User: The target is a phage-related protein from Bacillaceae: MPMKIAKLNKRITFQRKTRVQDNEGNWVEGYEDAFTVWGAIEGGGSMRNPEVTIAGALGIRAPRKITIRANKQLSHDMRAICDGRIFNVLDFSYAKNSKSYIEIICDEVGING

The starting design is a 76-residue minibinder: NPEDEGLDEAAREEVDDALAELRDIIASFRKPGAKSEAEKRDARRNIREAMRIARRLRSPTLMRLARQALRVVDAQ

Computed backbone of the complex, before any changes:
Amino acid sequence: MPMKIAKLNKRITFQRKTRVQDNEGNWVEGYEDAFTVWGAIEGGGSMRNPEVTIAGALGIRAPRKITIRANKQLSHDMRAICDGRIFNVLDFSYAKNSKSYIEIICDEVGING
Amino acid sequence: NPEDEGLDEAAREEVDDALAELRDIIASFRKPGAKSEAEKRDARRNIREAMRIARRLRSPTLMRLARQALRVVDAQ
Repeated sequence: MPMKIAKLNKRITFQRKTRVQDNEGNWVEGYEDAFTVWGAIEGGGSMRNPEVTIAGALGIRAPRKITIRANKQLSHDMRAICDGRIFNVLDFSYAKNSKSYIEIICDEVGING
Repeated sequence: NPEDEGLDEAAREEVDDALAELRDIIASFRKPGAKSEAEKRDARRNIREAMRIARRLRSPTLMRLARQALRVVDAQ
């Protein structure tokens, strides 16, 4: 039985993939801002030994759940940015028993514990 | 004009999300039970950001609701 909905107290910007030109005129992948809303960010995964988990922090990914109010612009090719933290969207669905909220499964990149 | 339409849509969505957040804060703080100092600080931070949005987007309705939310939080 779900006991609570996380408080939406983080300001989260979602970005969609786009193509941008680099300094040499080549088209490369980039991101552009799509929308900014309040959301909640919850950590998953066990942290049995934080010192070991932090070793080699560049490129470390950790599963997170982001909750936002239902938003028709959200898509699977997006990433979320919050306070310098980057979250790659993996999947999302409406929250159980509520069409008012979307739960987003994502990986946080570049974790330093 | 697609650029103007996109900006208008994003602005409306930002205001609507802020209104929904303020309504949630008001409803939460009107329920019986003490709120922690961390909960009050988080609520005030969100309310002040909503005020910044209201000024930037010139939304008097959003500003009025943000002021109401602050009074509700400060009364506790």

Where do they meet?

Expert: Two binder helices lie against the target's strands and nearby loops. Binder A18, E21, N46, E49 and I53 gather around target W38. Salt bridges join binder D17, E21 and D24 to target R69, binder E14 to target R11, and binder E39 to target K7. These structures are predictions, and every binding outcome is computed from them rather than measured.

User: What does A50L do in the first round?

Expert: It is predicted to impair binding severely. Binder A50, on helix 2, only grazes target W38, and with leucine the complex cannot be placed reliably. There may be too little room for a larger side chain. The starting design remains the current lead.

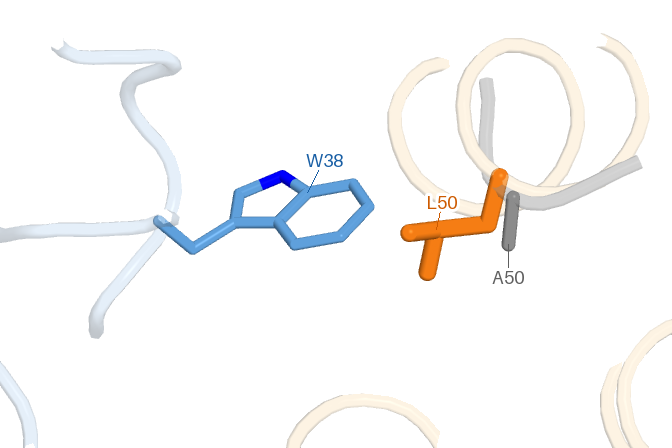
A50L near target W38, with the variant laid onto the earlier pose, the old side chain gray, the new one orange and the target blue. Only one of the repeated predictions is pictured each time, with dashes for its possible hydrogen bonds; the description keeps to bonds found in a majority of the models.

User: And D17Y+E39L?

Expert: That pair comes out far behind in the prediction and is dropped. Binder D17 rests against target V37, hydrogen-bonds to the W38 backbone and pairs with R69, while binder E39 pairs with target K7. The variant has no dependable binding mode. Removing the acids plausibly costs those salt bridges, though neither substitution can be blamed separately.

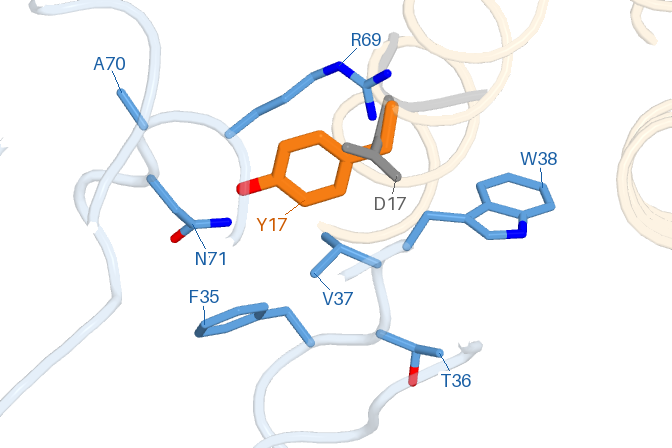
D17Y overlaid on the earlier pose, near target V37, W38 and R69.

User: What about S28D?

Expert: Predicted affinity increases greatly. On helix 1, serine scarcely reaches target K7, whereas aspartate forms a salt bridge with it. That charge pairing seems to outweigh a lost hydrogen bond between binder D42 and target N9. This becomes the current lead.

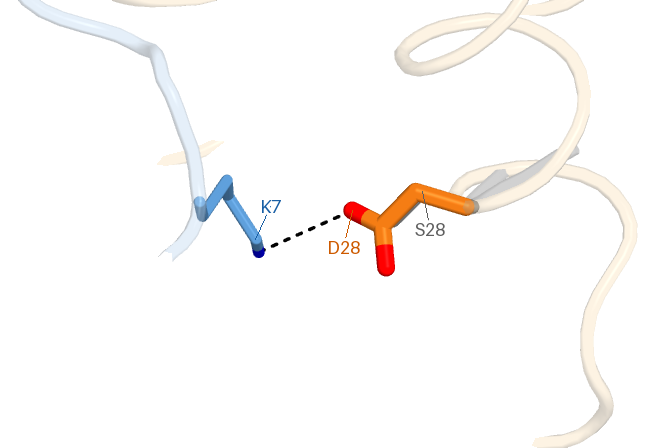
S28D beside target K7, with the old binder laid onto the new pose.

User: How does E13I fare?

Expert: It is predicted to improve binding and is kept. In the preceding lead, binder E13 on helix 1 only brushes target N71, K72 and Q73. Isoleucine settles against target F35 and Q73, suggesting that a nonpolar side chain suits this partly aromatic patch.

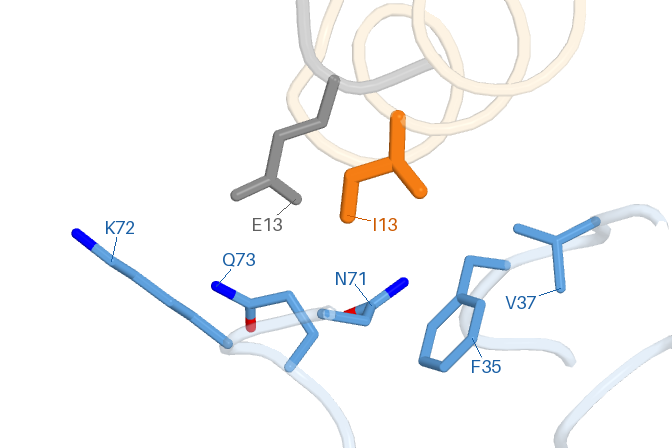
E13I among target F35, V37, N71, K72 and Q73.

User: What happens with R45Y?

Expert: Predicted affinity decreases sharply, so arginine stays. Binder R45, on helix 2, makes only glancing contact with target N9, yet the tyrosine variant has no reliable placement. So faint a contact does not explain the loss.

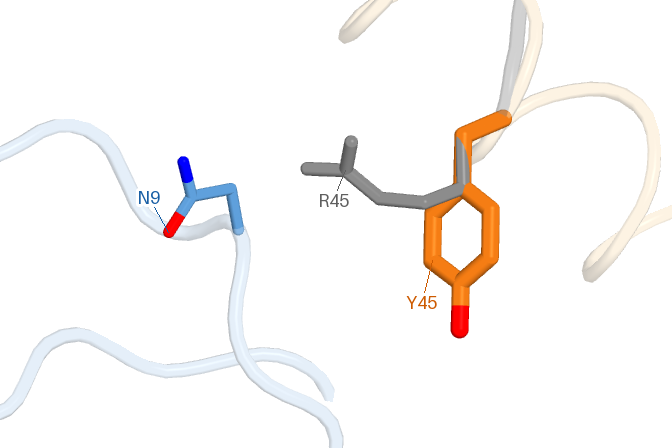
R45Y superimposed on the earlier pose, beside target N9.

User: And D4Y+E21Q?

Expert: This pair comes out ahead in the prediction, and both substitutions carry forward. Binder loop position 4 has no consistent target contact before or after. At binder position 21, glutamine stays against target W38, trades the R69 salt bridge for a hydrogen bond and adds another to the L8 backbone. Its amide can donate hydrogen bonds as well as accept them, which may help, but E21Q is not isolated here.

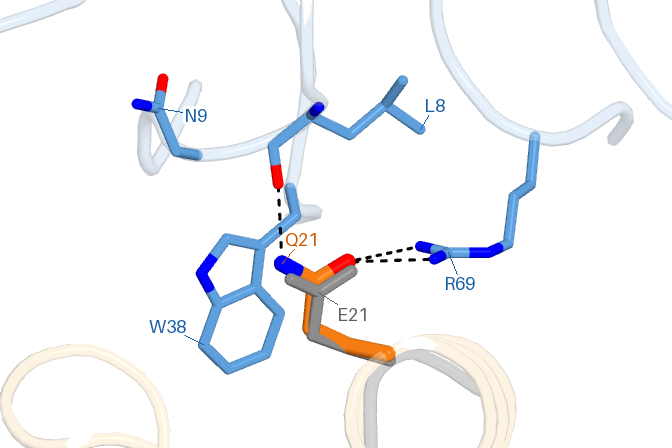
E21Q with target L8, N9, W38 and R69.

User: What does I13W+Q21G give?

Expert: It is predicted to diminish binding greatly and is set aside. Binder W13 leans on target N71 instead of F35 and Q73, and binder G21 retains just a faint touch of target R69. Binder N46 also loses its hydrogen bond to target W38, and binder I53 its packing there. Excess bulk at 13, the missing side chain at 21, or both could be responsible.

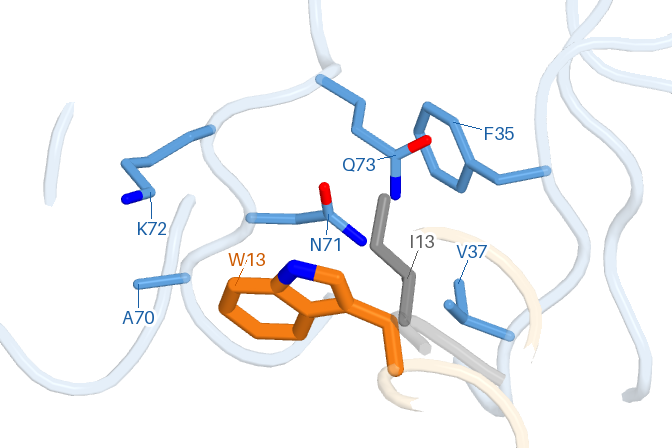
I13W near target F35, N71 and Q73.

User: How about I13L+Q21L?

Expert: Predicted affinity is essentially unchanged, and the current lead stands. Binder L13 nestles against target F35, V37 and N71. Binder L21 keeps contact with target W38 but gives up glutamine's hydrogen bonds. New ones, from binder E9 to target Q73 and binder N46 to target N9, may compensate.

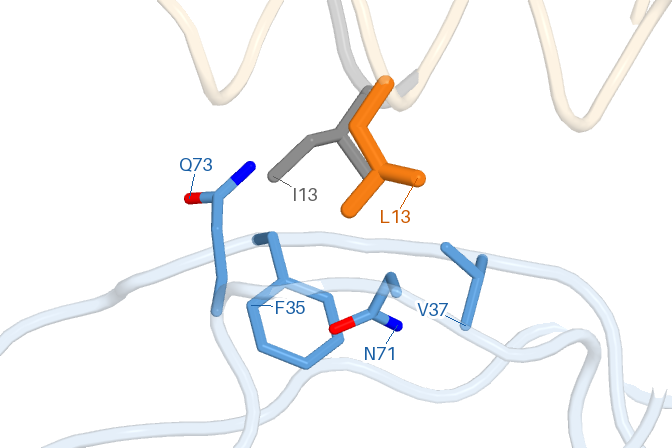
I13L with target F35, V37, N71 and Q73.

User: What does E9H do?

Expert: It comes out level in the prediction and is not adopted. Both side chains, on helix 1, lie against target Q73. Histidine adds a hydrogen bond to it, which may gain little over bonding with water.

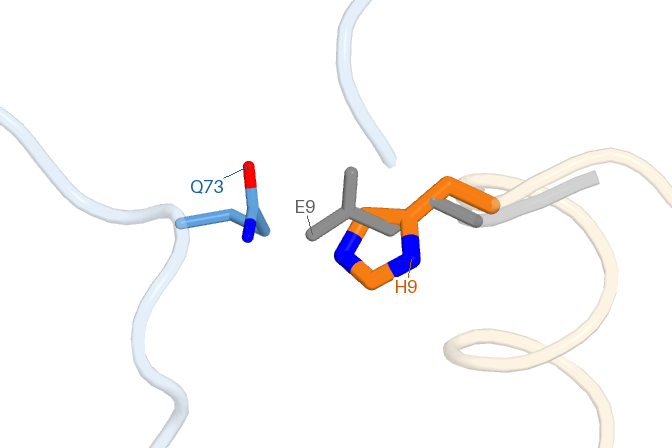
E9H beside target Q73.

User: And the round with A10I+E49V?

Expert: Predicted binding holds steady, so neither is kept. Binder I10 makes fuller contact with target A34 and F35 than alanine does and reaches Q73. Binder V49, like glutamate, sits against target R11 and W38. Elsewhere, binder E14 exchanges its salt bridge with target R11 for a hydrogen bond to the T36 backbone, and binder R56 no longer brings its positive charge near target R11. Gains and losses may cancel.

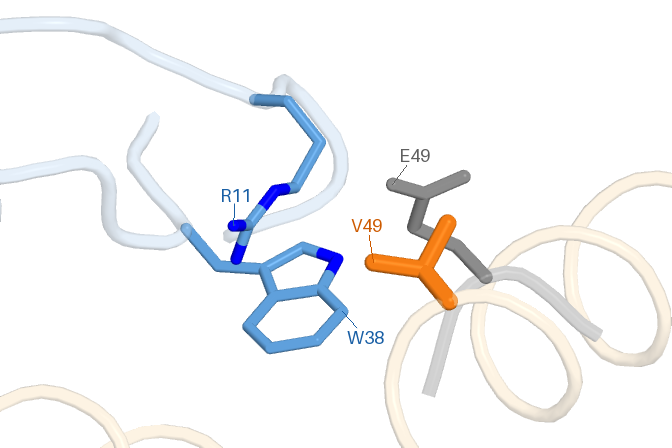
E49V with target R11 and W38.

User: What about Q21M+A50Y?

Expert: The prediction puts it far behind the current lead, which stays. Binder M21 meets target I5, L8 and R69 but lacks glutamine's hydrogen bonds and W38 contact. Binder Y50 now presses on target W38, while binder A18 loses that ring and binder D17 loses its salt bridge to target R69. Crowding at 50 would fit the A50L result, though methionine may contribute.

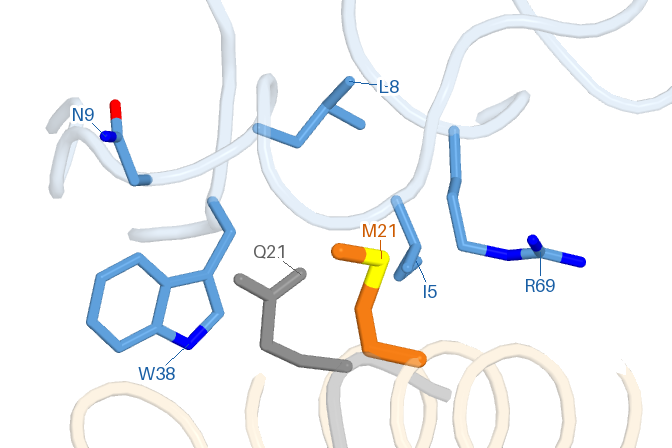
Q21M among target I5, L8, N9, W38 and R69.

User: How does N46D compare?

Expert: Predicted affinity is about the same, and asparagine is retained. From helix 2, either residue touches and hydrogen-bonds to target W38, so their similar shape seems to be enough.

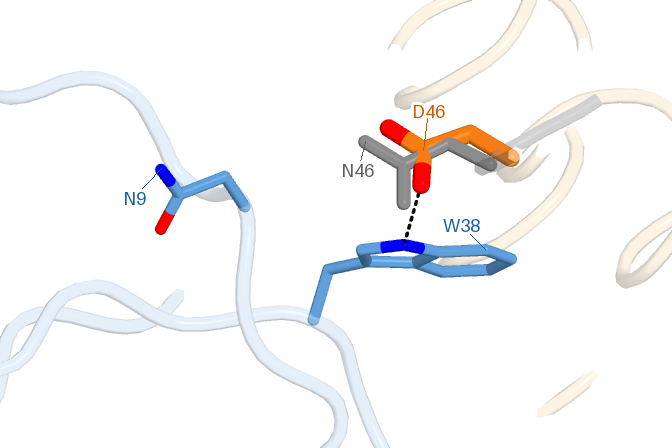
N46D near target N9 and W38.

User: And A10W+D17M?

Expert: This pair is predicted to impair binding heavily and is discarded. Binder A10 only skims target A34 and F35, whereas binder D17 engages target V37, W38 and R69. No trustworthy arrangement emerges for the variant. Methionine cannot reproduce aspartate's polar bonds, but tryptophan's bulk could also matter.

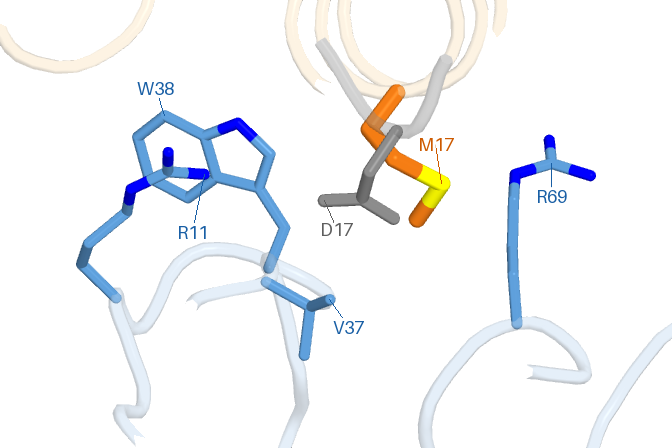
D17M laid onto the earlier pose, with target R11, V37, W38 and R69.

User: What does N46Q change?

Expert: It ties with the current lead in the prediction and is not carried forward. Binder Q46 contacts target N9 and W38 without asparagine's hydrogen bond. That may be offset as binder Q21 packs closer to target R69 and binder R45 hydrogen-bonds to the target's N9 backbone.

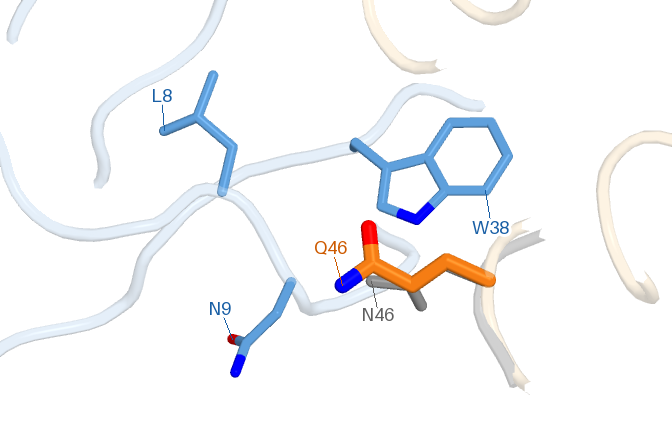
N46Q with target L8, N9 and W38.

User: What about the binder's A34Y?

Expert: Binding is predicted to stay much the same, so alanine remains. Neither residue at this loop position makes lasting contact with the target.

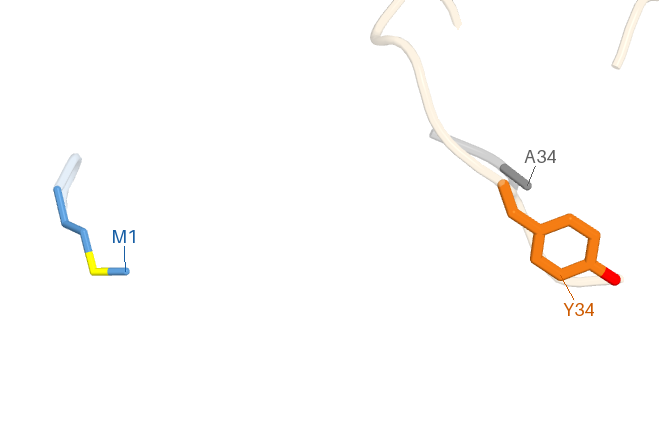
Binder A34Y shown with target M1.

User: And E9Q+N46R?

Expert: Predicted affinity decreases steeply, and the pair is rejected. The binder sits differently, and its position 9 loses contact with target Q73. Binder R46 still touches target W38 but hydrogen-bonds to the L8 backbone instead. A long, positive side chain may fit poorly on this basic surface, although its effect cannot be separated from that of E9Q.

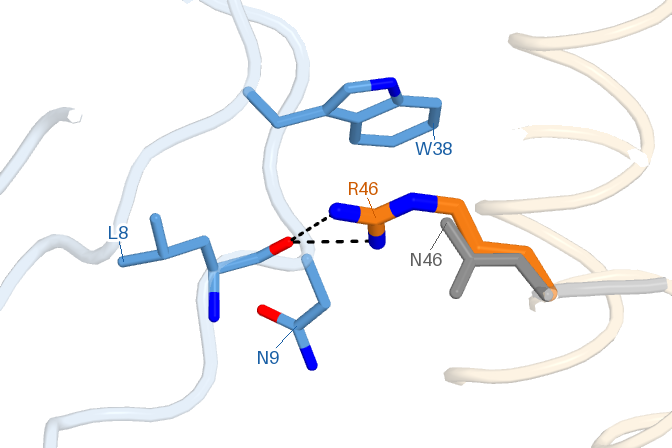
N46R near target L8, N9 and W38, with the old binder laid onto the new pose.

User: Which design is best overall?

Expert: D4Y+E13I+E21Q+S28D comes out far ahead of the start in the prediction, with a confidently modelled interface. Its sequence is: NPEYEGLDEAARIEVDDALAQLRDIIADFRKPGAKSEAEKRDARRNIREAMRIARRLRSPTLMRLARQALRVVDAQ

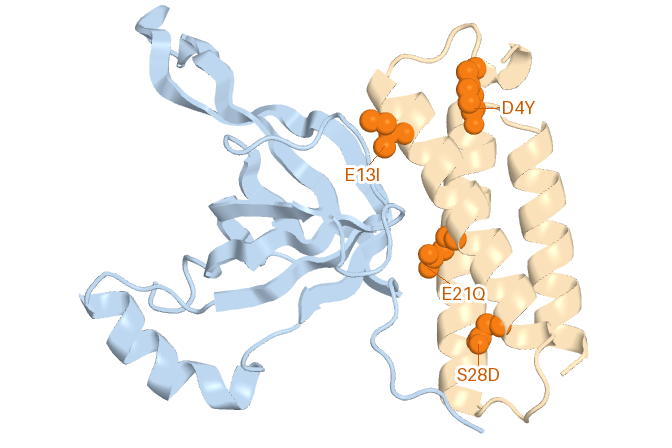
The whole final complex, with the target pale blue, the binder pale orange and side chains that differ from the start as orange spheres.

User: What does this target want from a binder?

Expert: The predictions favor close packing around target W38, supplied by binder A18, Q21, N46, E49 and I53. They also favor acids facing the target's positive residues: binder D28 for target K7, binder D17 and D24 for target R69, and binder E14 for target R11. Beside target F35, binder position 13 suits a medium-sized nonpolar residue such as isoleucine.

Binder position 21 accommodates glutamine, or leucine alongside I13L, both uncharged and in contact with target W38. Binder position 46 accepts asparagine, aspartate or glutamine. Extra contacts from binder positions 9 and 10 bring no evident predicted gain.

In the binder, the predictions argue against enlarging A50 or placing tyrosine at 45. Replacing D17, or introducing W13, G21 or R46, also looks risky, though that evidence comes only from paired substitutions.